Scientist: Our target, a putative dihydroxyacetone kinase regulator, presents a helical patch of leucines, methionines and aromatics, with polar and charged groups alongside. How does a 63-residue minibinder cover the greasy part while accommodating the rest?

The target is: MKYDLSKKMTIGASRTLHSLQNAMQSLLCKKSFEEIAVGELCEMAMLPRATFYNYFDDKYDLLEYCFMTVRDRLDSGYQDGGTCVQRMDTLMENCFDFLDENIEIVQAILKNNPPNLYLINQIRFYLLSNMSAVFQDNSDSHRFKVPRKMAANLYSQVILLILEWKYLDKEACSKTQAKEYLAQMVSGIDQK

The starting binder is: MDEEEVAKVREALQQVDDNVQKVFESASSSGDGGSAPPPSRMARRLLKSLDRSLEEYIEQSNS

Co-folded model of the target and the binder:
Amino acid sequence: MKYDLSKKMTIGASRTLHSLQNAMQSLLCKKSFEEIAVGELCEMAMLPRATFYNYFDDKYDLLEYCFMTVRDRLDSGYQDGGTCVQRMDTLMENCFDFLDENIEIVQAILKNNPPNLYLINQIRFYLLSNMSAVFQDNSDSHRFKVPRKMAANLYSQVILLILEWKYLDKEACSKTQAKEYLAQMVSGIDQK
Amino acid sequence: MDEEEVAKVREALQQVDDNVQKVFESASSSGDGGSAPPPSRMARRLLKSLDRSLEEYIEQSNS
Repeated sequence: MKYDLSKKMTIGASRTLHSLQNAMQSLLCKKSFEEIAVGELCEMAMLPRATFYNYFDDKYDLLEYCFMTVRDRLDSGYQDGGTCVQRMDTLMENCFDFLDENIEIVQAILKNNPPNLYLINQIRFYLLSNMSAVFQDNSDSHRFKVPRKMAANLYSQVILLILEWKYLDKEACSKTQAKEYLAQMVSGIDQK
Repeated sequence: MDEEEVAKVREALQQVDDNVQKVFESASSSGDGGSAPPPSRMARRLLKSLDRSLEEYIEQSNS
């Protein structure tokens, strides 16, 4: 990403990034990511192209920024001291809550961005990467029949399957059912 | 490489694959009167991930 997010953000930078993020969300509701041009993003955000290129090299950089802001929302509210399994359960619940709170936008985006195109594939990649990071903490409160890194990948993949089953395949699945399905699916690796 | 350890890991991964299939079959049959089984795409993606994880584990054990 061209813009250094580790720096303290000015008020002007914050407004610009928020305007571009909103423009990306709005255009994704109307067309596929592939059809979006930087010019359209700039017009909707009411910004010059030069301003866009101060922050991002292209629309892919902006999309990555948008994922990071959603991730920050999903990561909020974790309880300290929980097991990695409890943290993964909480993360899945937060994903359900976020998607349900924004369901009309989510449905519009999914309608215009089918699962084999760039947006959904990139969301999968981002979710898998962030969920696997939950296991970075070497908590000893939970044991697995497989190496911890493998368990992390497996939990991430199963959670992604459940999310896709509910939101892409539009099958009925409550948060309670999702937790039950997750537990049943991964029970083969749990030593307890 | 410890063959017993690898076999235990392989068995655990196979159990997960079996459990995923059972859950999707049960949810489909008890649900909305016609939901299809999980797409083959999802099952194939999971299997590829499990195979990759096992290969990495074996390579790590051999080094």

Colleague: It lays two helices across the patch. Every structure and binding outcome here is computed, and none is measured.

Scientist: In the first trial, what does A12E/L13K/F24H do to the strength of the complex?

Colleague: Weakens it greatly, by prediction, leaving no reliable pose. In the binder's first helix, A12 lies against target K145, L13 against M150, and F24 against L161, W165 and M185. Adding charges and a polar ring to this face probably spoils the fit, though the three effects can't be separated.

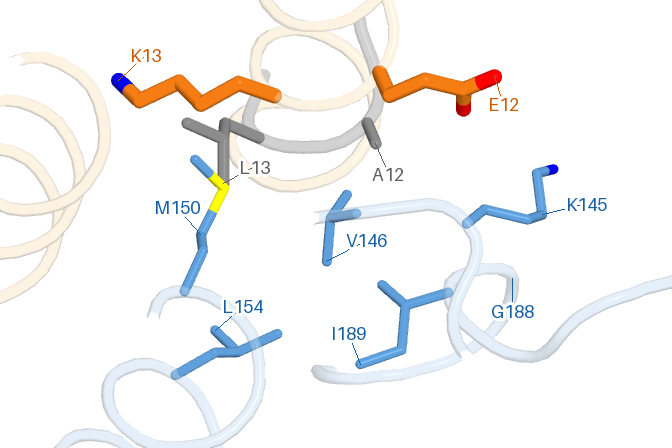
A12E and L13K near target K145, V146 and M150, with old side chains gray, new ones orange and target residues blue. These views use one predicted model apiece and draw its polar contacts as dashes; a bond that most other predictions lack is treated as absent in the text.

Scientist: Does S49Q, in the second helix, make the binder stickier?

Colleague: No, it is predicted to be about equally sticky. Serine hydrogen-bonds to target Q157, while glutamine only rests against it, so that bond seems dispensable. The starting design remains the current lead.

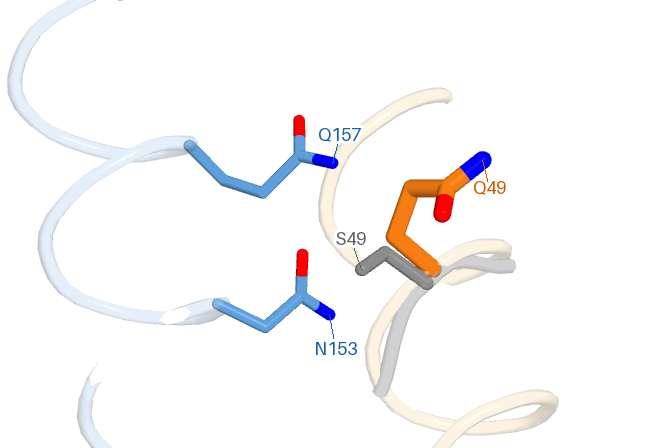
S49Q beside target N153 and Q157.

Scientist: What is your best estimate for L13Q alone?

Colleague: It strengthens binding, by this estimate, and becomes the current lead. Leucine's contact with target M150 goes, and glutamine only grazes L154, which hardly explains a gain. The benefit may lie in how the helix settles: binder V20 now reaches L161, and binder N19 adds hydrogen bonds to the backbone of M185 and S187, though it loses its earlier bond to S187.

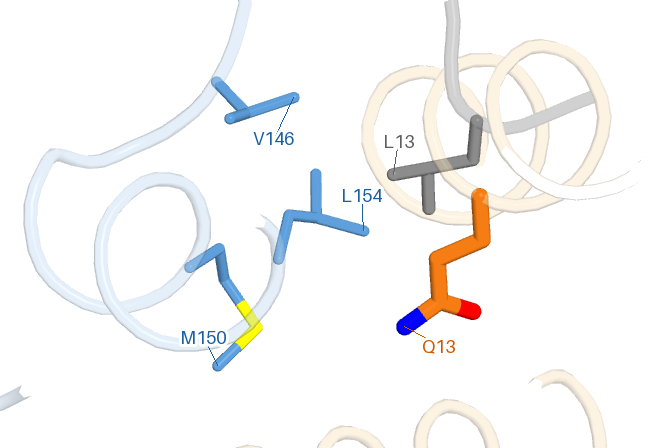
L13Q near target V146, M150 and L154.

Scientist: Does Q15Y/V20M/S53E disrupt association?

Colleague: Yes, severely in the prediction, with no dependable pose. Binder Q15 only skims target S187, but V20 nestles against L161 and M185, and S53 hydrogen-bonds to N153 and Q157. All three replacements are larger, so crowding is plausible.

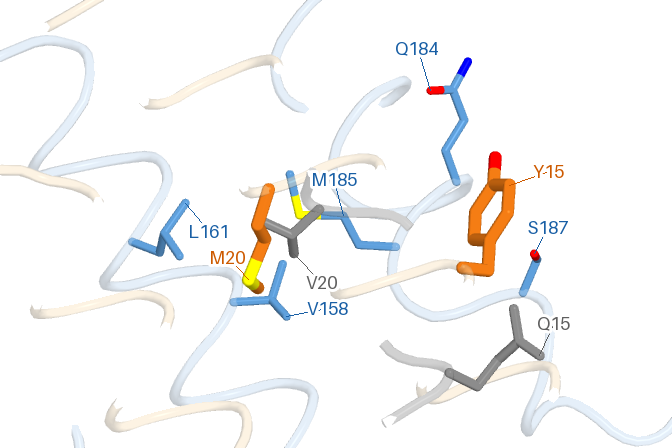
V20M and Q15Y with target L161, M185 and S187.

Scientist: How does V23A/S35E affect the strength of the complex?

Colleague: It is predicted to weaken it greatly. Binder V23 touches target Y181, Q184 and M185, whereas alanine reaches only M185. Binder L46 also loses L161. Loop residue S35 merely brushes target E171, and glutamate there holds no contact. I suspect the lost nonpolar coverage, but repulsion from E171 could contribute.

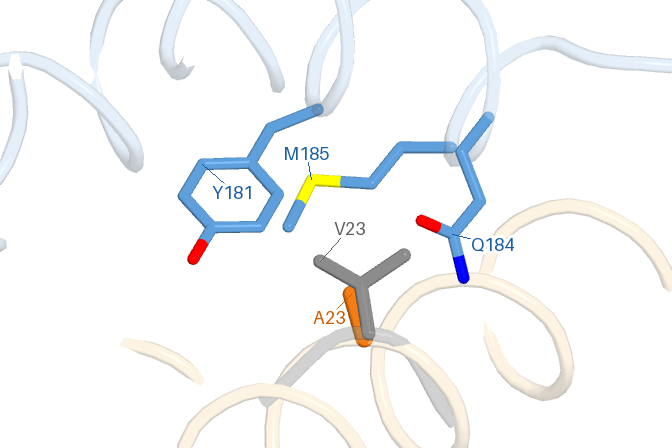
V23A against target Y181, Q184 and M185.

Scientist: Does V23Y make the binder stickier?

Colleague: No, far less sticky by prediction, and no convincing pose emerges. This substitution acts alone, so position 23 is clearly sensitive. The space that valine fills beside target Y181, Q184 and M185 probably can't take a tyrosine ring.

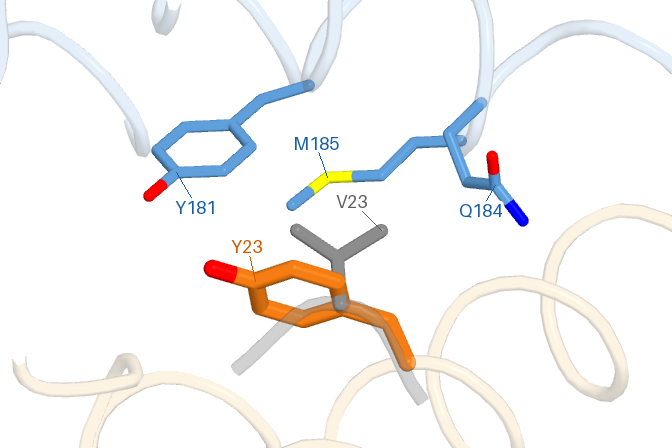
V23Y beside target Y181, Q184 and M185.

Scientist: Would you estimate that V20P/L46F strengthens, weakens or preserves binding?

Colleague: Weakens it sharply, by this estimate, without a trustworthy pose. Binder V20 and L46 meet target L161 from different helices. Proline lacks the backbone NH that a helix needs, and phenylalanine adds bulk where L46 lies against Q157 and L161. Either could be responsible.

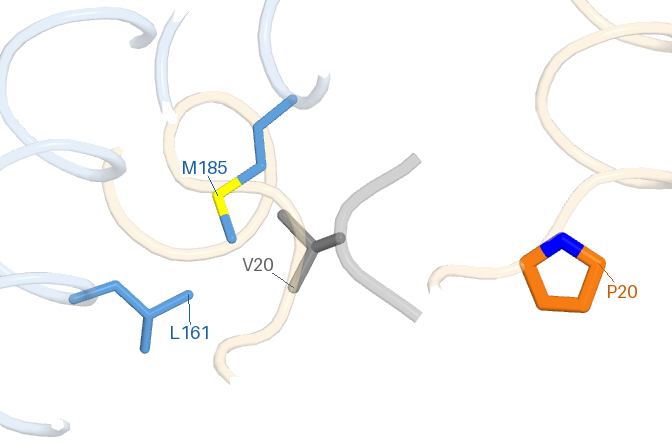
V20P laid onto the earlier design's pose, with target L161 and M185.

Scientist: Does Q13M/V20F disrupt association?

Colleague: Yes, the predicted disruption is large. Methionine at binder position 13 finds target V146 and M150, but phenylalanine at 20 keeps M185 and loses L161. Binder N19 also gives up its bond to the M185 backbone. The ring may displace the helix, although the Q13 substitution could matter too.

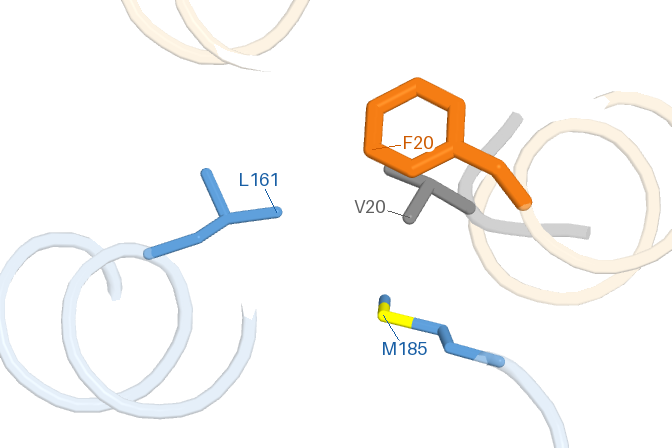
V20F with target L161 and M185.

Scientist: What does S49R/L50F do to the complex?

Colleague: Strengthens it, by prediction, so this is now the current lead. Arginine gives up serine's hydrogen bond but lies along target Q157 and forms a salt bridge with E164, despite the like charge of target R124 nearby. Binder R45 loses its own bridge to E164. F50 keeps leucine's partners, L154 and Q157, perhaps covering them more fully. Neither substitution can take sole credit.

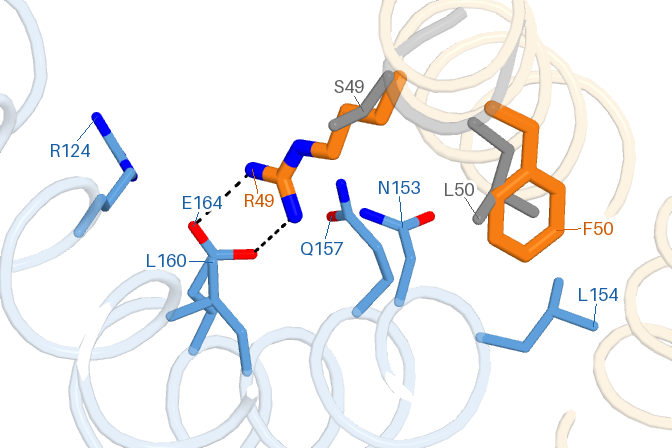
L50F and S49R among target R124, L154, Q157 and E164.

Scientist: Is the binder stickier with E5N/N19D?

Colleague: No, it is expected to be much less sticky, and its placement becomes uncertain. Binder E5 touches target P147, while N19 hydrogen-bonds to the backbone of Q184, M185 and S187. Asparagine's amide can donate to backbone carbonyls and aspartate cannot, which makes N19D the likelier cause.

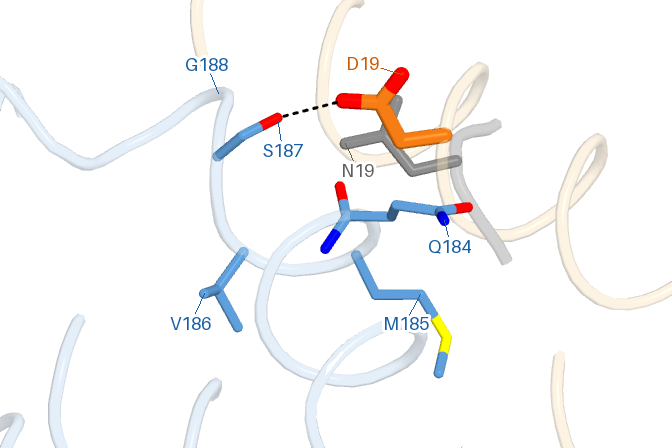
N19D beside target Q184, M185 and S187.

Scientist: And your estimate for A12I/R45A/Y57H?

Colleague: Modelled binding weakens. Binder I12 sits more firmly than alanine against target V146 and I189, and reaches K145. But A45 loses arginine's light contacts around E164 and D169, and H57 keeps only M150, where tyrosine also covers P147 and K149. Binder E5, V9 and Q13 lose contacts too, so the losses apparently outweigh the gains.

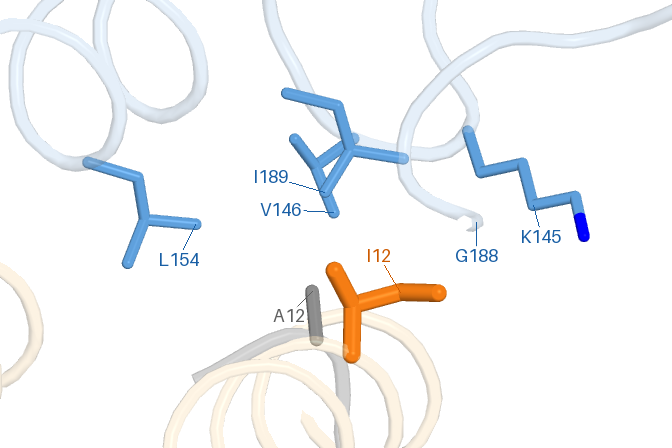
A12I near target K145, V146 and I189.

Scientist: Does Q13N/V16K disrupt association?

Colleague: Yes, badly in the prediction, and no credible pose remains. Binder Q13 rests on target L154, which the shorter asparagine may miss. V16 sits loosely among L154, V158, M185, V186 and I189, and burying a lysine charge in such oily surroundings is probably the greater cost.

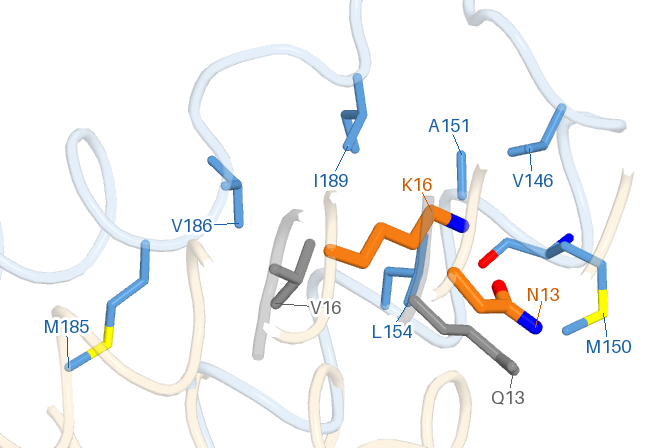
V16K and Q13N laid onto the earlier design's pose, with target M150, L154, M185 and I189.

Scientist: What does R49P do to the strength of the complex?

Colleague: Weakens it, by prediction. The salt bridge to target E164 disappears, Q157 is scarcely contacted, and binder Y57 loses K149. That suggests arginine is useful, but proline may also distort the helix, so the loss doesn't isolate the bridge's worth.

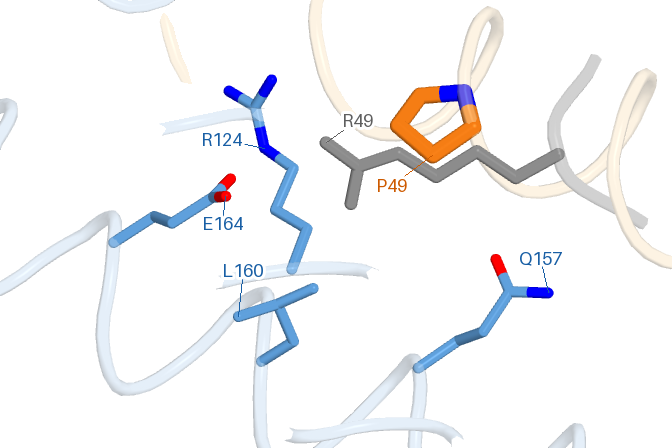
R49P near target R124, Q157 and E164.

Scientist: Does N19F/V20M/R49Y make the binder stickier?

Colleague: No, predicted stickiness falls steeply, with no reliable pose. Binder F19 can't make asparagine's bonds to the target backbone, M20 lengthens the side chain facing L161 and M185, and Y49 can't form a salt bridge with E164. Any of these could contribute.

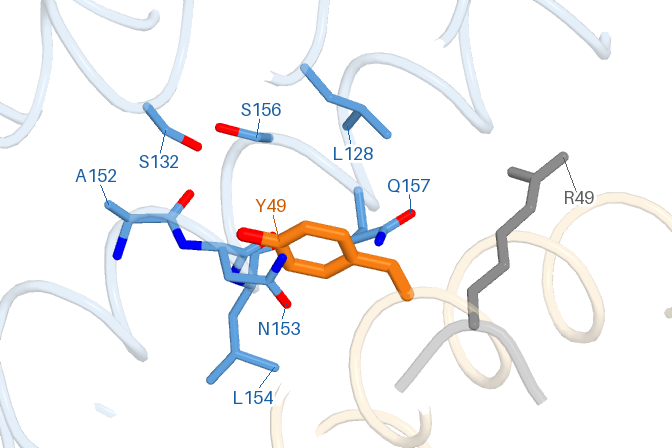
R49Y laid onto the earlier design's pose, near target N153, L154 and Q157.

Scientist: What is your best estimate for V23I/P39G/S53G?

Colleague: It strengthens binding, by this estimate, and becomes the current lead. Binder I23 keeps target Y181, Q184 and M185 with one extra carbon, while binder F24 gains I162 and Y181, and A27 moves from W165 to Y181. Position 39 has no lasting contact either way, and G53 gives up serine's hydrogen bonds to N153 and Q157. A snugger fit around Y181 may explain the gain, but no substitution is isolated.

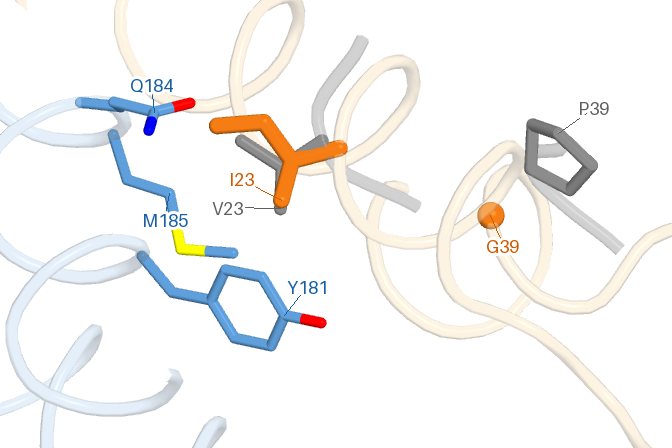
V23I and P39G, with target Y181, Q184 and M185.

Scientist: Which design comes out best overall?

Colleague: That one, carrying L13Q/V23I/P39G/S49R/L50F/S53G. It is predicted to bind far better than the start, with a confidently modelled interface.

Its sequence is: MDEEEVAKVREAQQQVDDNVQKIFESASSSGDGGSAPPGSRMARRLLKRFDRGLEEYIEQSNS

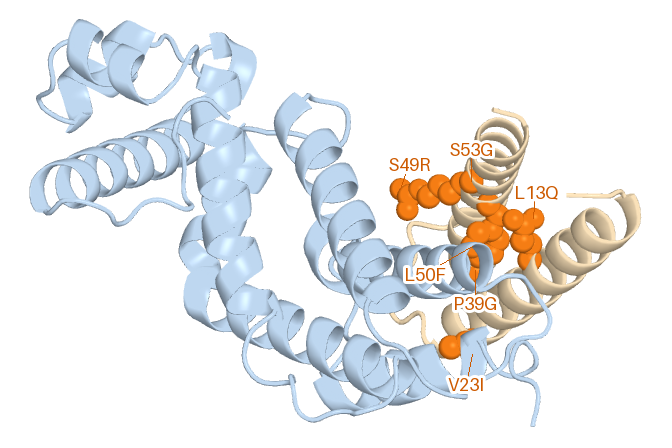
The whole final complex, with the target pale blue, the binder pale orange and side chains that differ from the start as orange spheres.

Scientist: So what does this target want from a binder?

Colleague: The predictions favor closely fitted nonpolar side chains over target L161, W165, Y181 and M185: valine at binder position 20, isoleucine or valine at 23, and F24, supported by M42 and L46. Binder F50 covers L154 and Q157, and Y57 covers P147, K149 and M150.

For polar contacts, they favor an amide at binder position 19 for the target's backbone at Q184 and M185, and arginines at 45 and 49 facing E164, with R45 also reaching D169. Glutamine is preferred to leucine at 13, while the serine hydrogen bonds at 49 and 53 appear expendable.

They argue against tyrosine at 23 and proline at 49. More tentatively, because these come with other substitutions, avoid shrinking 23, enlarging 20 or putting proline there, losing the amide at 19, and placing a charge at 16.